The target is a fibronectin type-III domain-containing protein from Ovalentaria.

Target sequence: SQNESSITLQWNKINNNISFVLQYDGTETNISSPAGDGPVIHTVTSLTAGTKYTFTLFSVLDNVRSSGVSIAAVTKPQNAEGFRSSIQDESSITLQWNKINNSTSFVLQFNGSETFISSPDGDGPVTHTVSSLTAGTRYTFTLFSVFESIRSSGVQLTAVT

Starting nanobody, numbered sequentially along the chain: QVQLQESGGGLVQAGGSLRLSCAVSGSFSNLYSLDWYRQAPGKQRELVASLTKDGRTAYADSVKGRFTITRDNAKNTVYLQMNSLKPEDTAVYYCHAAYEYLGPVEFYFIYWGQGTQVTVSS

A model of the two together, with the target as the first chain:
Amino acid sequence: SQNESSITLQWNKINNNISFVLQYDGTETNISSPAGDGPVIHTVTSLTAGTKYTFTLFSVLDNVRSSGVSIAAVTKPQNAEGFRSSIQDESSITLQWNKINNSTSFVLQFNGSETFISSPDGDGPVTHTVSSLTAGTRYTFTLFSVFESIRSSGVQLTAVT
Amino acid sequence: QVQLQESGGGLVQAGGSLRLSCAVSGSFSNLYSLDWYRQAPGKQRELVASLTKDGRTAYADSVKGRFTITRDNAKNTVYLQMNSLKPEDTAVYYCHAAYEYLGPVEFYFIYWGQGTQVTVSS
């Protein structure tokens, strides 16, 4: 699947003489005031997952811009790749997955508990050991990527002690 | 349109307690999460505690068991109860909110407060 996302932005129409400029990610888009009474609606496409965007909206009259209004938004991060168990014994399971970047952390969920795991400083895989487990027991783990407190959809792994 | 205003920071001796408050202007109806971050001098801002709209919590390991995030829907306020404070907890604490975009693409609007200083002396 694609890492692309879109967002529909909405703001109040001022009048037919006022147009708008939407600035984000180093680009600008000119937006005419619609003819009707409803809000101005604009869809931005091709956004990257797990990314923060700042949108700045300017009102324009006779080629003169307002000072602008900004809003920050975040796209949902993708799940971590490579989620796997690497070492198991009768009371513990060591889990691994691929680091995404320094700004993306993780939450590991199992048995109704959640553990926050920071992105490691190095380039190697993220490793986490779950201890105090019951021998011969099947456990299901769900791993979420977290960016700006937004979680990915989650990826599951089942392992036996 | 959403504004976040922190309060309750200050100077406290090690082992002491503080409760931070964050007043949120706006409805909780599209809320995804309310969170506390902190930033110590010379360090990156880090997530301390998170509370989702359905009540699930997550905490950084360094504060687990000592800090508790709660909210009061009637007052549109989120709290961070900080117990057993250590000098290492000294930082500017920021309130953070994420709101769901209700469309075909999962997208979230992000709001930050101005921050409140917490200083823990030995």

Every structure and binding outcome here is a computed prediction, with no measured affinity behind it.

## Design 1: p.Glu106Arg

For this binder, p.Glu106Arg in CDR3 is predicted to hinder binding. The substitution reverses a charge, but neither the starting nanobody nor the variant has a reliable placement on the target, so there are no contacts to explain the result. The starting sequence remains the template, meaning the best design so far.

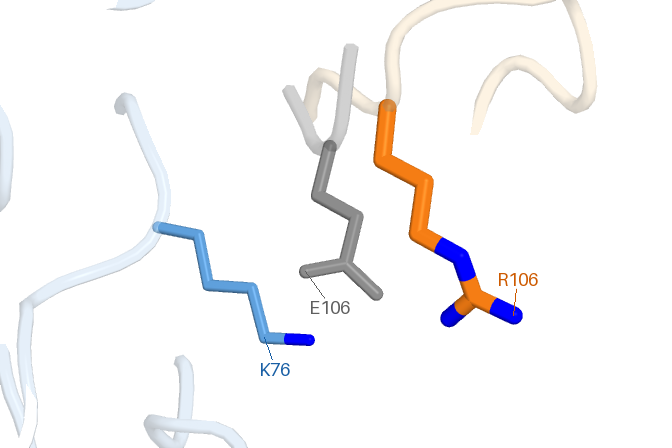
Close-up of p.Glu106Arg with target Lys76, showing the old side chain in gray, the new one in orange and the target in blue. Here and below, any dashes link polar atoms that lie close in one sampled model; the text counts only contacts that most of the models share.

## Design 2: p.Phe107Arg

The sequence containing p.Phe107Arg is expected to bind the target more loosely. An aromatic CDR3 side chain becomes a flexible, charged one, which would be costly anywhere that needs nonpolar packing. With both placements uncertain, that is only a guess. Phe107 stays.

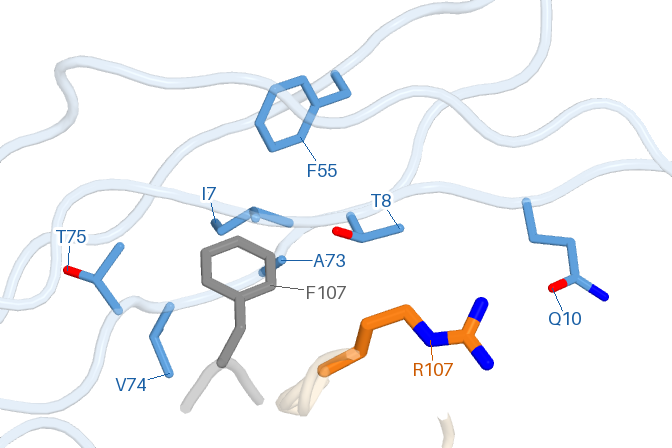
Close-up of p.Phe107Arg with target residues including Ile7, Thr8, Ala73 and Val74.

## Design 3: p.Tyr32Arg

In this model, p.Tyr32Arg appears to leave the binder worse at binding the target. This CDR1 position trades a phenol ring for a positive charge. Again there is no dependable complex to inspect before or after, and the template is unchanged.

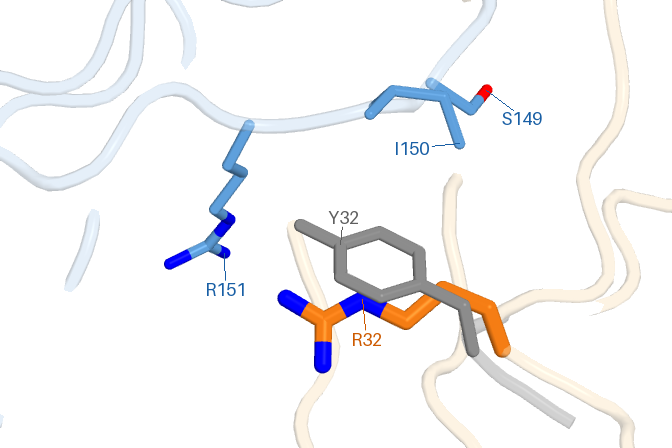
Close-up of p.Tyr32Arg with target Ser149, Ile150 and Arg151.

## Design 4: p.Tyr32His

Compared with the template, the p.Tyr32His variant is predicted to bind less well. Histidine keeps an aromatic ring, though a smaller and more polar one, so a ring alone seems insufficient here. The binding mode is still unresolved, and Tyr32 is retained.

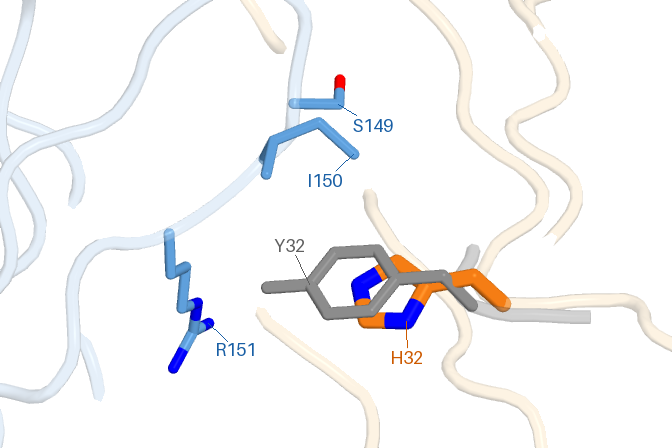
Close-up of p.Tyr32His with target Ser149, Ile150 and Arg151.

## Design 5: p.Tyr101Met

The prediction for p.Tyr101Met is impaired binding to the target. Methionine puts a flexible, nonpolar chain in place of a CDR3 ring. Neither version settles convincingly on the target, which leaves the cause unknown, and the substitution is dropped.

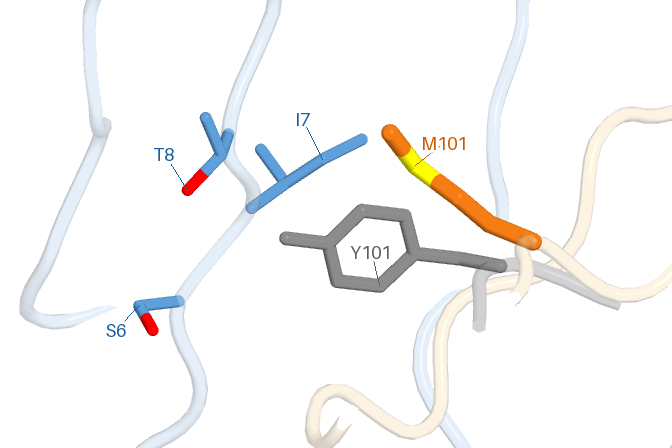
Close-up of p.Tyr101Met with target Ser6, Ile7 and Thr8.

## Design 6: p.Ile110Thr

For this binder, p.Ile110Thr is predicted to help binding. Where the isoleucine version has no reliable placement, we now get a defined complex, with Thr110 in CDR3 packing against target Val74 and hydrogen bonding to target Glu148.

Both amino acids branch at the beta carbon, but threonine carries a hydroxyl beside its methyl group. That plausibly suits a spot bordered by both a valine and a carboxylate, since isoleucine has no polar group to offer the latter. This design becomes the template.

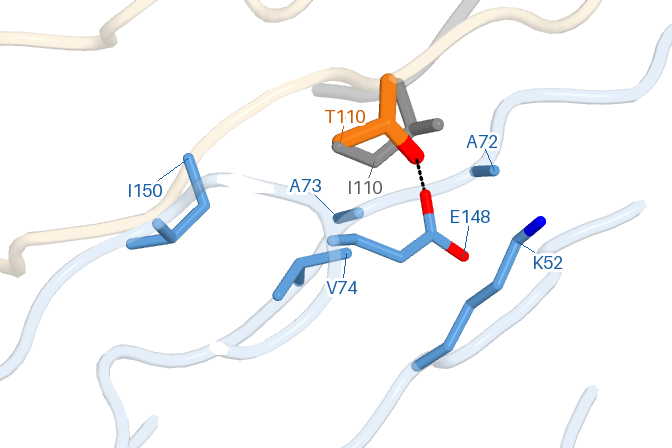
Close-up of p.Ile110Thr with target residues including Ala72, Val74, Glu148 and Ile150.

## Design 7: p.Tyr32Met

The sequence containing p.Tyr32Met is expected to bind far more loosely. In the template, Tyr32 lies against target Ile150 and hydrogen bonds to the backbone of target Arg151. With methionine, the complex as a whole becomes uncertain.

Arginine, histidine and methionine have now all fared worse here. The likely reason is that none reproduces tyrosine's broad ring with a hydroxyl at its far end. Tyr32 stays.

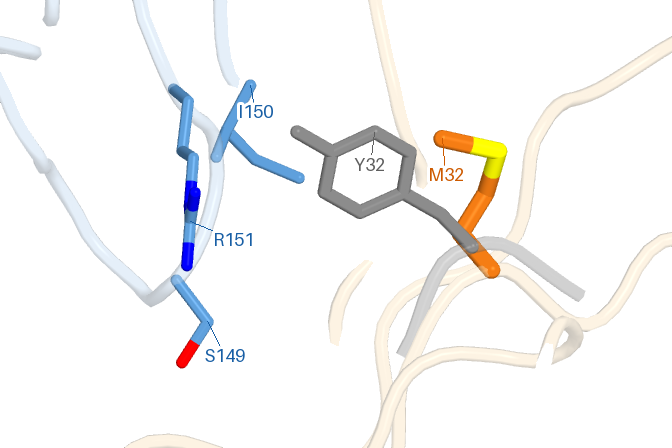
Close-up of p.Tyr32Met with target Ser149, Ile150 and Arg151.

## Design 8: p.Phe107Trp

In this model, p.Phe107Trp appears to leave binding about where it was. Phe107 rests on target Ile7, and the larger tryptophan reaches target Thr8 as well. Nearby, binder Glu106 gains a backbone hydrogen bond with target Lys76, while binder Val105 loses its packing on target Ser6.

These changes may simply cancel. Given the earlier arginine result, the position seems to prefer an aromatic side chain without being strict about size. The template keeps Phe107.

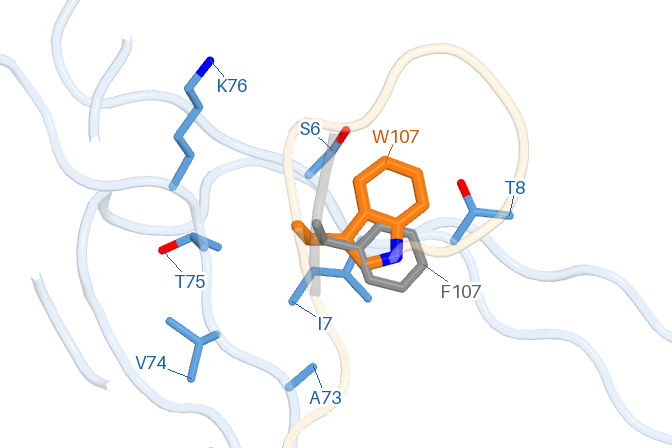
Close-up of p.Phe107Trp with target residues including Ser6, Ile7, Thr8 and Lys76.

## Design 9: p.Tyr101Ser

Against the template, the p.Tyr101Ser variant is predicted to bind better. Neither tyrosine nor serine makes a lasting target contact here, and the differences show up further along CDR3. Binder Glu106 gives up its salt bridge to target Lys76 and forms a backbone hydrogen bond with it instead. Binder Phe107 gains packing on target Thr8, and binder Val105 leaves target Ser6.

A small polar residue may let the loop settle differently, in a way the bulkier methionine would not. Still, similar shifts in design 8 brought no clear benefit, so the contacts do not fully explain this result. Ser101 joins Thr110 in the template.

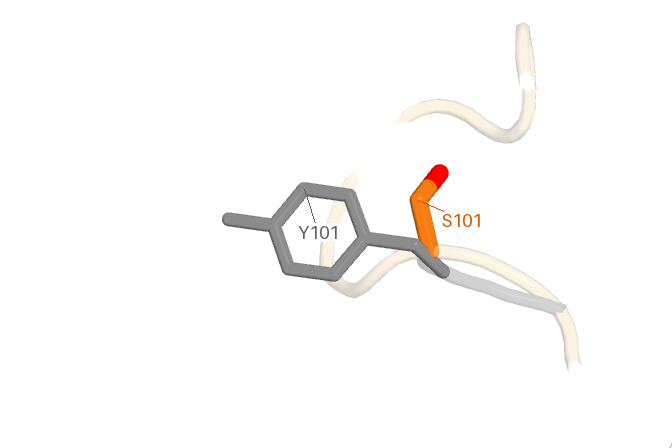
Close-up of p.Tyr101Ser, with no target residue near enough to be drawn.

## Design 10: p.Glu106Asp

The prediction for p.Glu106Asp is essentially unaltered binding. Both residues form the same backbone-to-backbone hydrogen bond with target Lys76, which presumably makes the shorter side chain easy to accommodate. Aspartate also preserves the negative charge, whereas the arginine in design 1 could have been unfavorable near that lysine. Glu106 is kept.

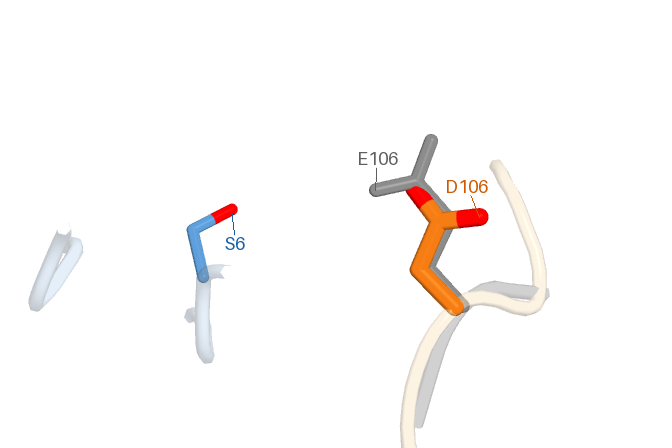
Close-up of p.Glu106Asp with target Ser6.

## Design 11: p.Tyr108His

For this binder, p.Tyr108His is predicted to hinder binding severely. Tyr108 in CDR3 pairs its backbone with that of target Val74 and packs against target Lys76 and Ile150. The histidine variant has no trustworthy placement.

Histidine could make the same backbone bond, so the side chain is the probable cause. A smaller, more polar ring may cover the isoleucine and the lysine's hydrocarbon stretch too poorly to hold the loop in place. Tyr108 remains.

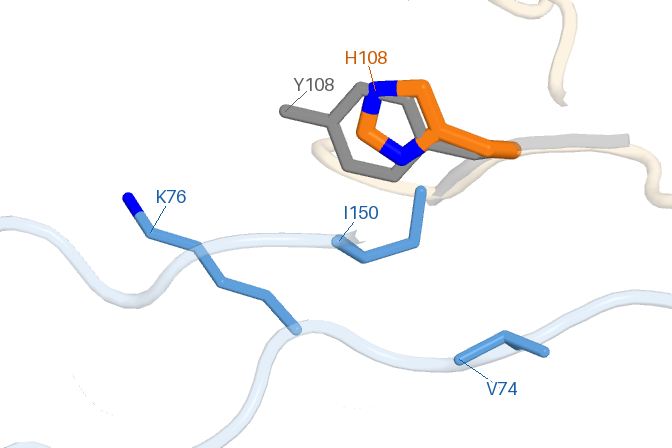
Close-up of p.Tyr108His with target Val74, Lys76 and Ile150.

## Design 12: p.Phe109Gln

The sequence containing p.Phe109Gln is expected to bind more loosely. Phe109 in CDR3 sits on a nonpolar patch made of target Leu9, Ile71 and Ala73, while glutamine only grazes Ile71 and Ala72. Other contacts go too: binder Phe107 with target Thr8, the packing of binder Tyr108 on target Lys76, and the hydrogen bond from binder Trp112 to target Glu148.

A polar amide is a poor match for such a patch, and the wider losses suggest that the ring also steadies its neighbors. The substitution is not carried forward.

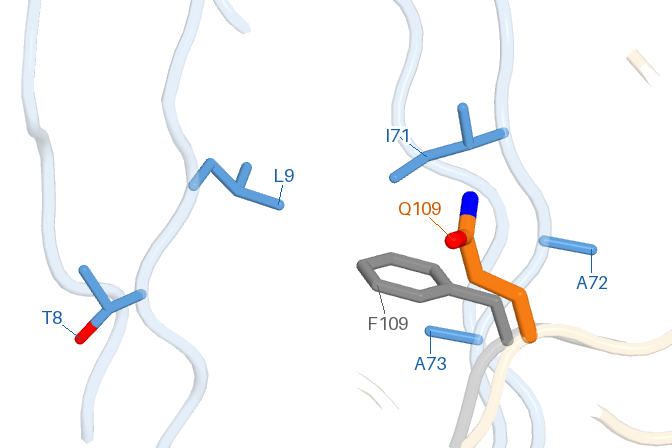
Close-up of p.Phe109Gln with target Thr8, Leu9, Ile71, Ala72 and Ala73.

## Design 13: p.Thr57Tyr

In this model, p.Thr57Tyr appears to make the binder neither better nor worse at binding. Thr57 in CDR2 only brushes target Glu114, and tyrosine finds no persistent contact. The side chain probably points away from the useful surface, so added bulk achieves little. The template keeps Thr57.

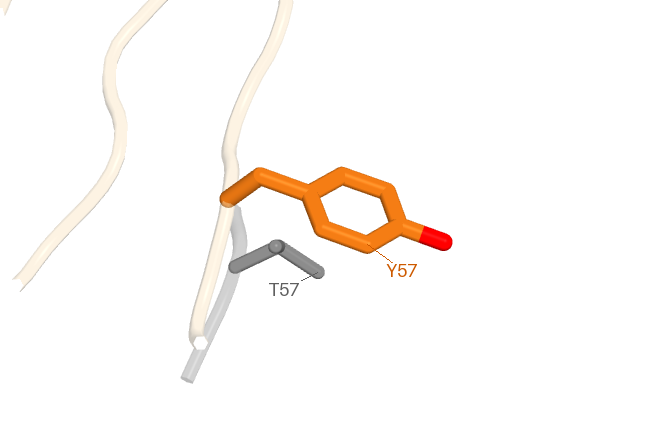
Close-up of p.Thr57Tyr, with no target residue near enough to be drawn.

## Design 14: p.Asp35Leu

Relative to the template, the p.Asp35Leu variant is predicted to bind much worse. Asp35, at the end of CDR1, hydrogen bonds to target Ser149. With leucine there, the nanobody no longer has a well-defined position on the target.

Leucine has a similar branched shape but cannot accept a hydrogen bond through its side chain. It may leave the serine without a polar partner or crowd a tight spot. Asp35 stays.

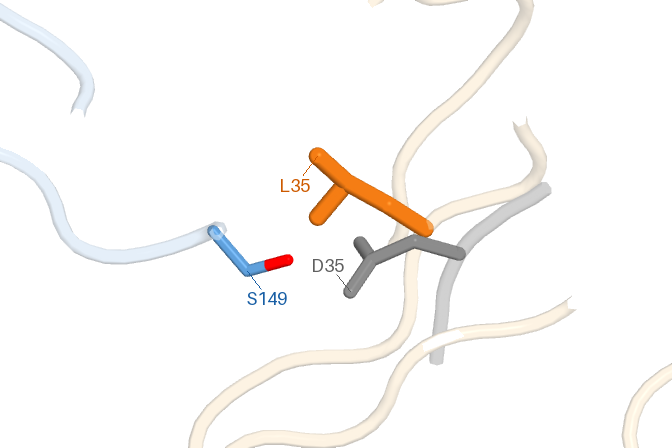
Close-up of p.Asp35Leu with target Ser149.

## Design 15: p.Tyr59Phe

The prediction for p.Tyr59Phe is about the same binding as the template. Tyr59 in CDR2 has only glancing contact with target Glu114 and Phe116, and phenylalanine holds no steady contact, so the hydroxyl seems to contribute little.

Binder Thr110 also loses its packing on target Glu148, and binder Trp112 its hydrogen bond to that residue. It is unclear why these losses carry no evident cost. Tyr59 is retained.

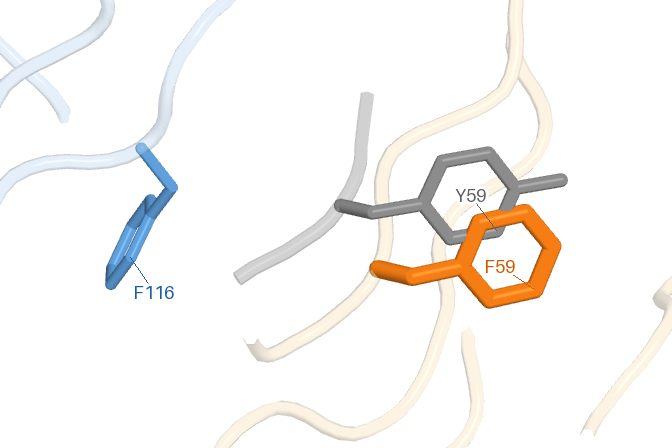
Close-up of p.Tyr59Phe with target Phe116.

## Design 16: p.Ala58Leu

For this binder, p.Ala58Leu is predicted to help binding. Ala58 in CDR2 already packs against target Phe116, and leucine keeps that same partner. The likely gain is fuller coverage of the aromatic ring by a larger nonpolar side chain, although the contacts alone do not establish this. Leu58 enters the template alongside Ser101 and Thr110.

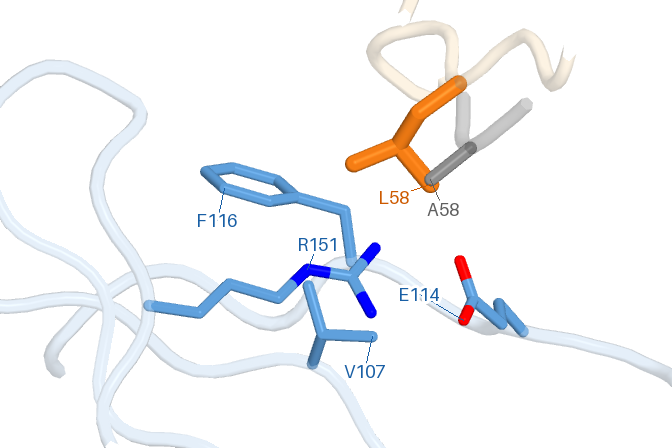
Close-up of p.Ala58Leu with target Val107, Glu114, Phe116 and Arg151.

## Design 17: p.Phe107Trp

The sequence containing p.Phe107Trp, now combined with Ser101 and Leu58, is expected to bind about as tightly as the template. Tryptophan keeps phenylalanine's contacts with target Ile7 and Thr8 and extends to target Ala73. Meanwhile, binder Phe109 loses its packing on target Leu9 and Ala73.

The two rings appear to compete for the same surface, so what one gains the other gives up. Phe107 stays.

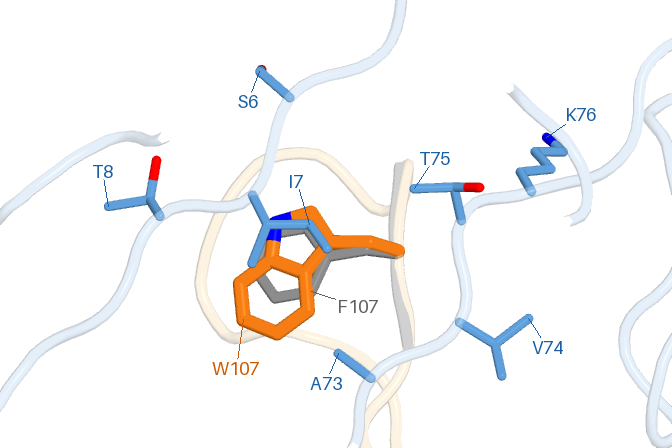
Close-up of p.Phe107Trp with target residues including Ile7, Thr8 and Ala73.

## The final template

The best design overall is design 16, carrying p.Ala58Leu, p.Tyr101Ser and p.Ile110Thr. It is predicted to bind far better than the starting nanobody, and its interface is modelled with confidence.

Final sequence: QVQLQESGGGLVQAGGSLRLSCAVSGSFSNLYSLDWYRQAPGKQRELVASLTKDGRTLYADSVKGRFTITRDNAKNTVYLQMNSLKPEDTAVYYCHAAYESLGPVEFYFTYWGQGTQVTVSS

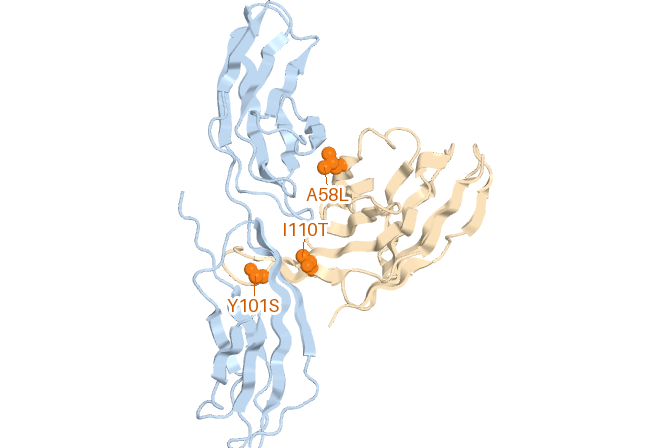
The final complex, with the target in pale blue, the binder in pale orange and the side chains that differ from the start as orange spheres.

## What this target wants

The predictions favor a CDR3 that runs alongside the target strand containing Ala72 and Val74. Binder residues 110, 108 and 106 make backbone hydrogen bonds with target Ala72, Val74 and Lys76, respectively. Aromatic side chains appear to secure this stretch: Phe107 on target Ile7 and Thr8, Tyr108 on target Lys76 and Ile150, and Phe109 on target Leu9, Ile71 and Ala73. Binder position 106 accepts either acidic residue, and position 101, which makes no steady contact, does best with serine among those tried.

The target loop from Glu148 to Arg151 favors well-placed hydrogen-bonding partners. Binder Thr110, His96 and Trp112 engage Glu148, binder Asp35 and Tyr37 engage Ser149, and binder Tyr32 covers Ile150 while reaching the Arg151 backbone. Target Phe116 suits nonpolar side chains, supplied by binder Leu47 and Leu58. Binder Arg56 forms a salt bridge with target Glu114, though it also lies near the like charge of target Arg151. The roles of binder Tyr37, Leu47, Arg56, His96 and Trp112 rest on the modelled structure alone, since none was substituted.

The predictions argue against replacing binder Tyr32 or Tyr108, putting a polar side chain at 109, putting arginine at 106 or 107, or using purely nonpolar residues at 35 and 110. Extra bulk offers no clear predicted gain at 57 or 107, but is favored at 58, where it meets target Phe116.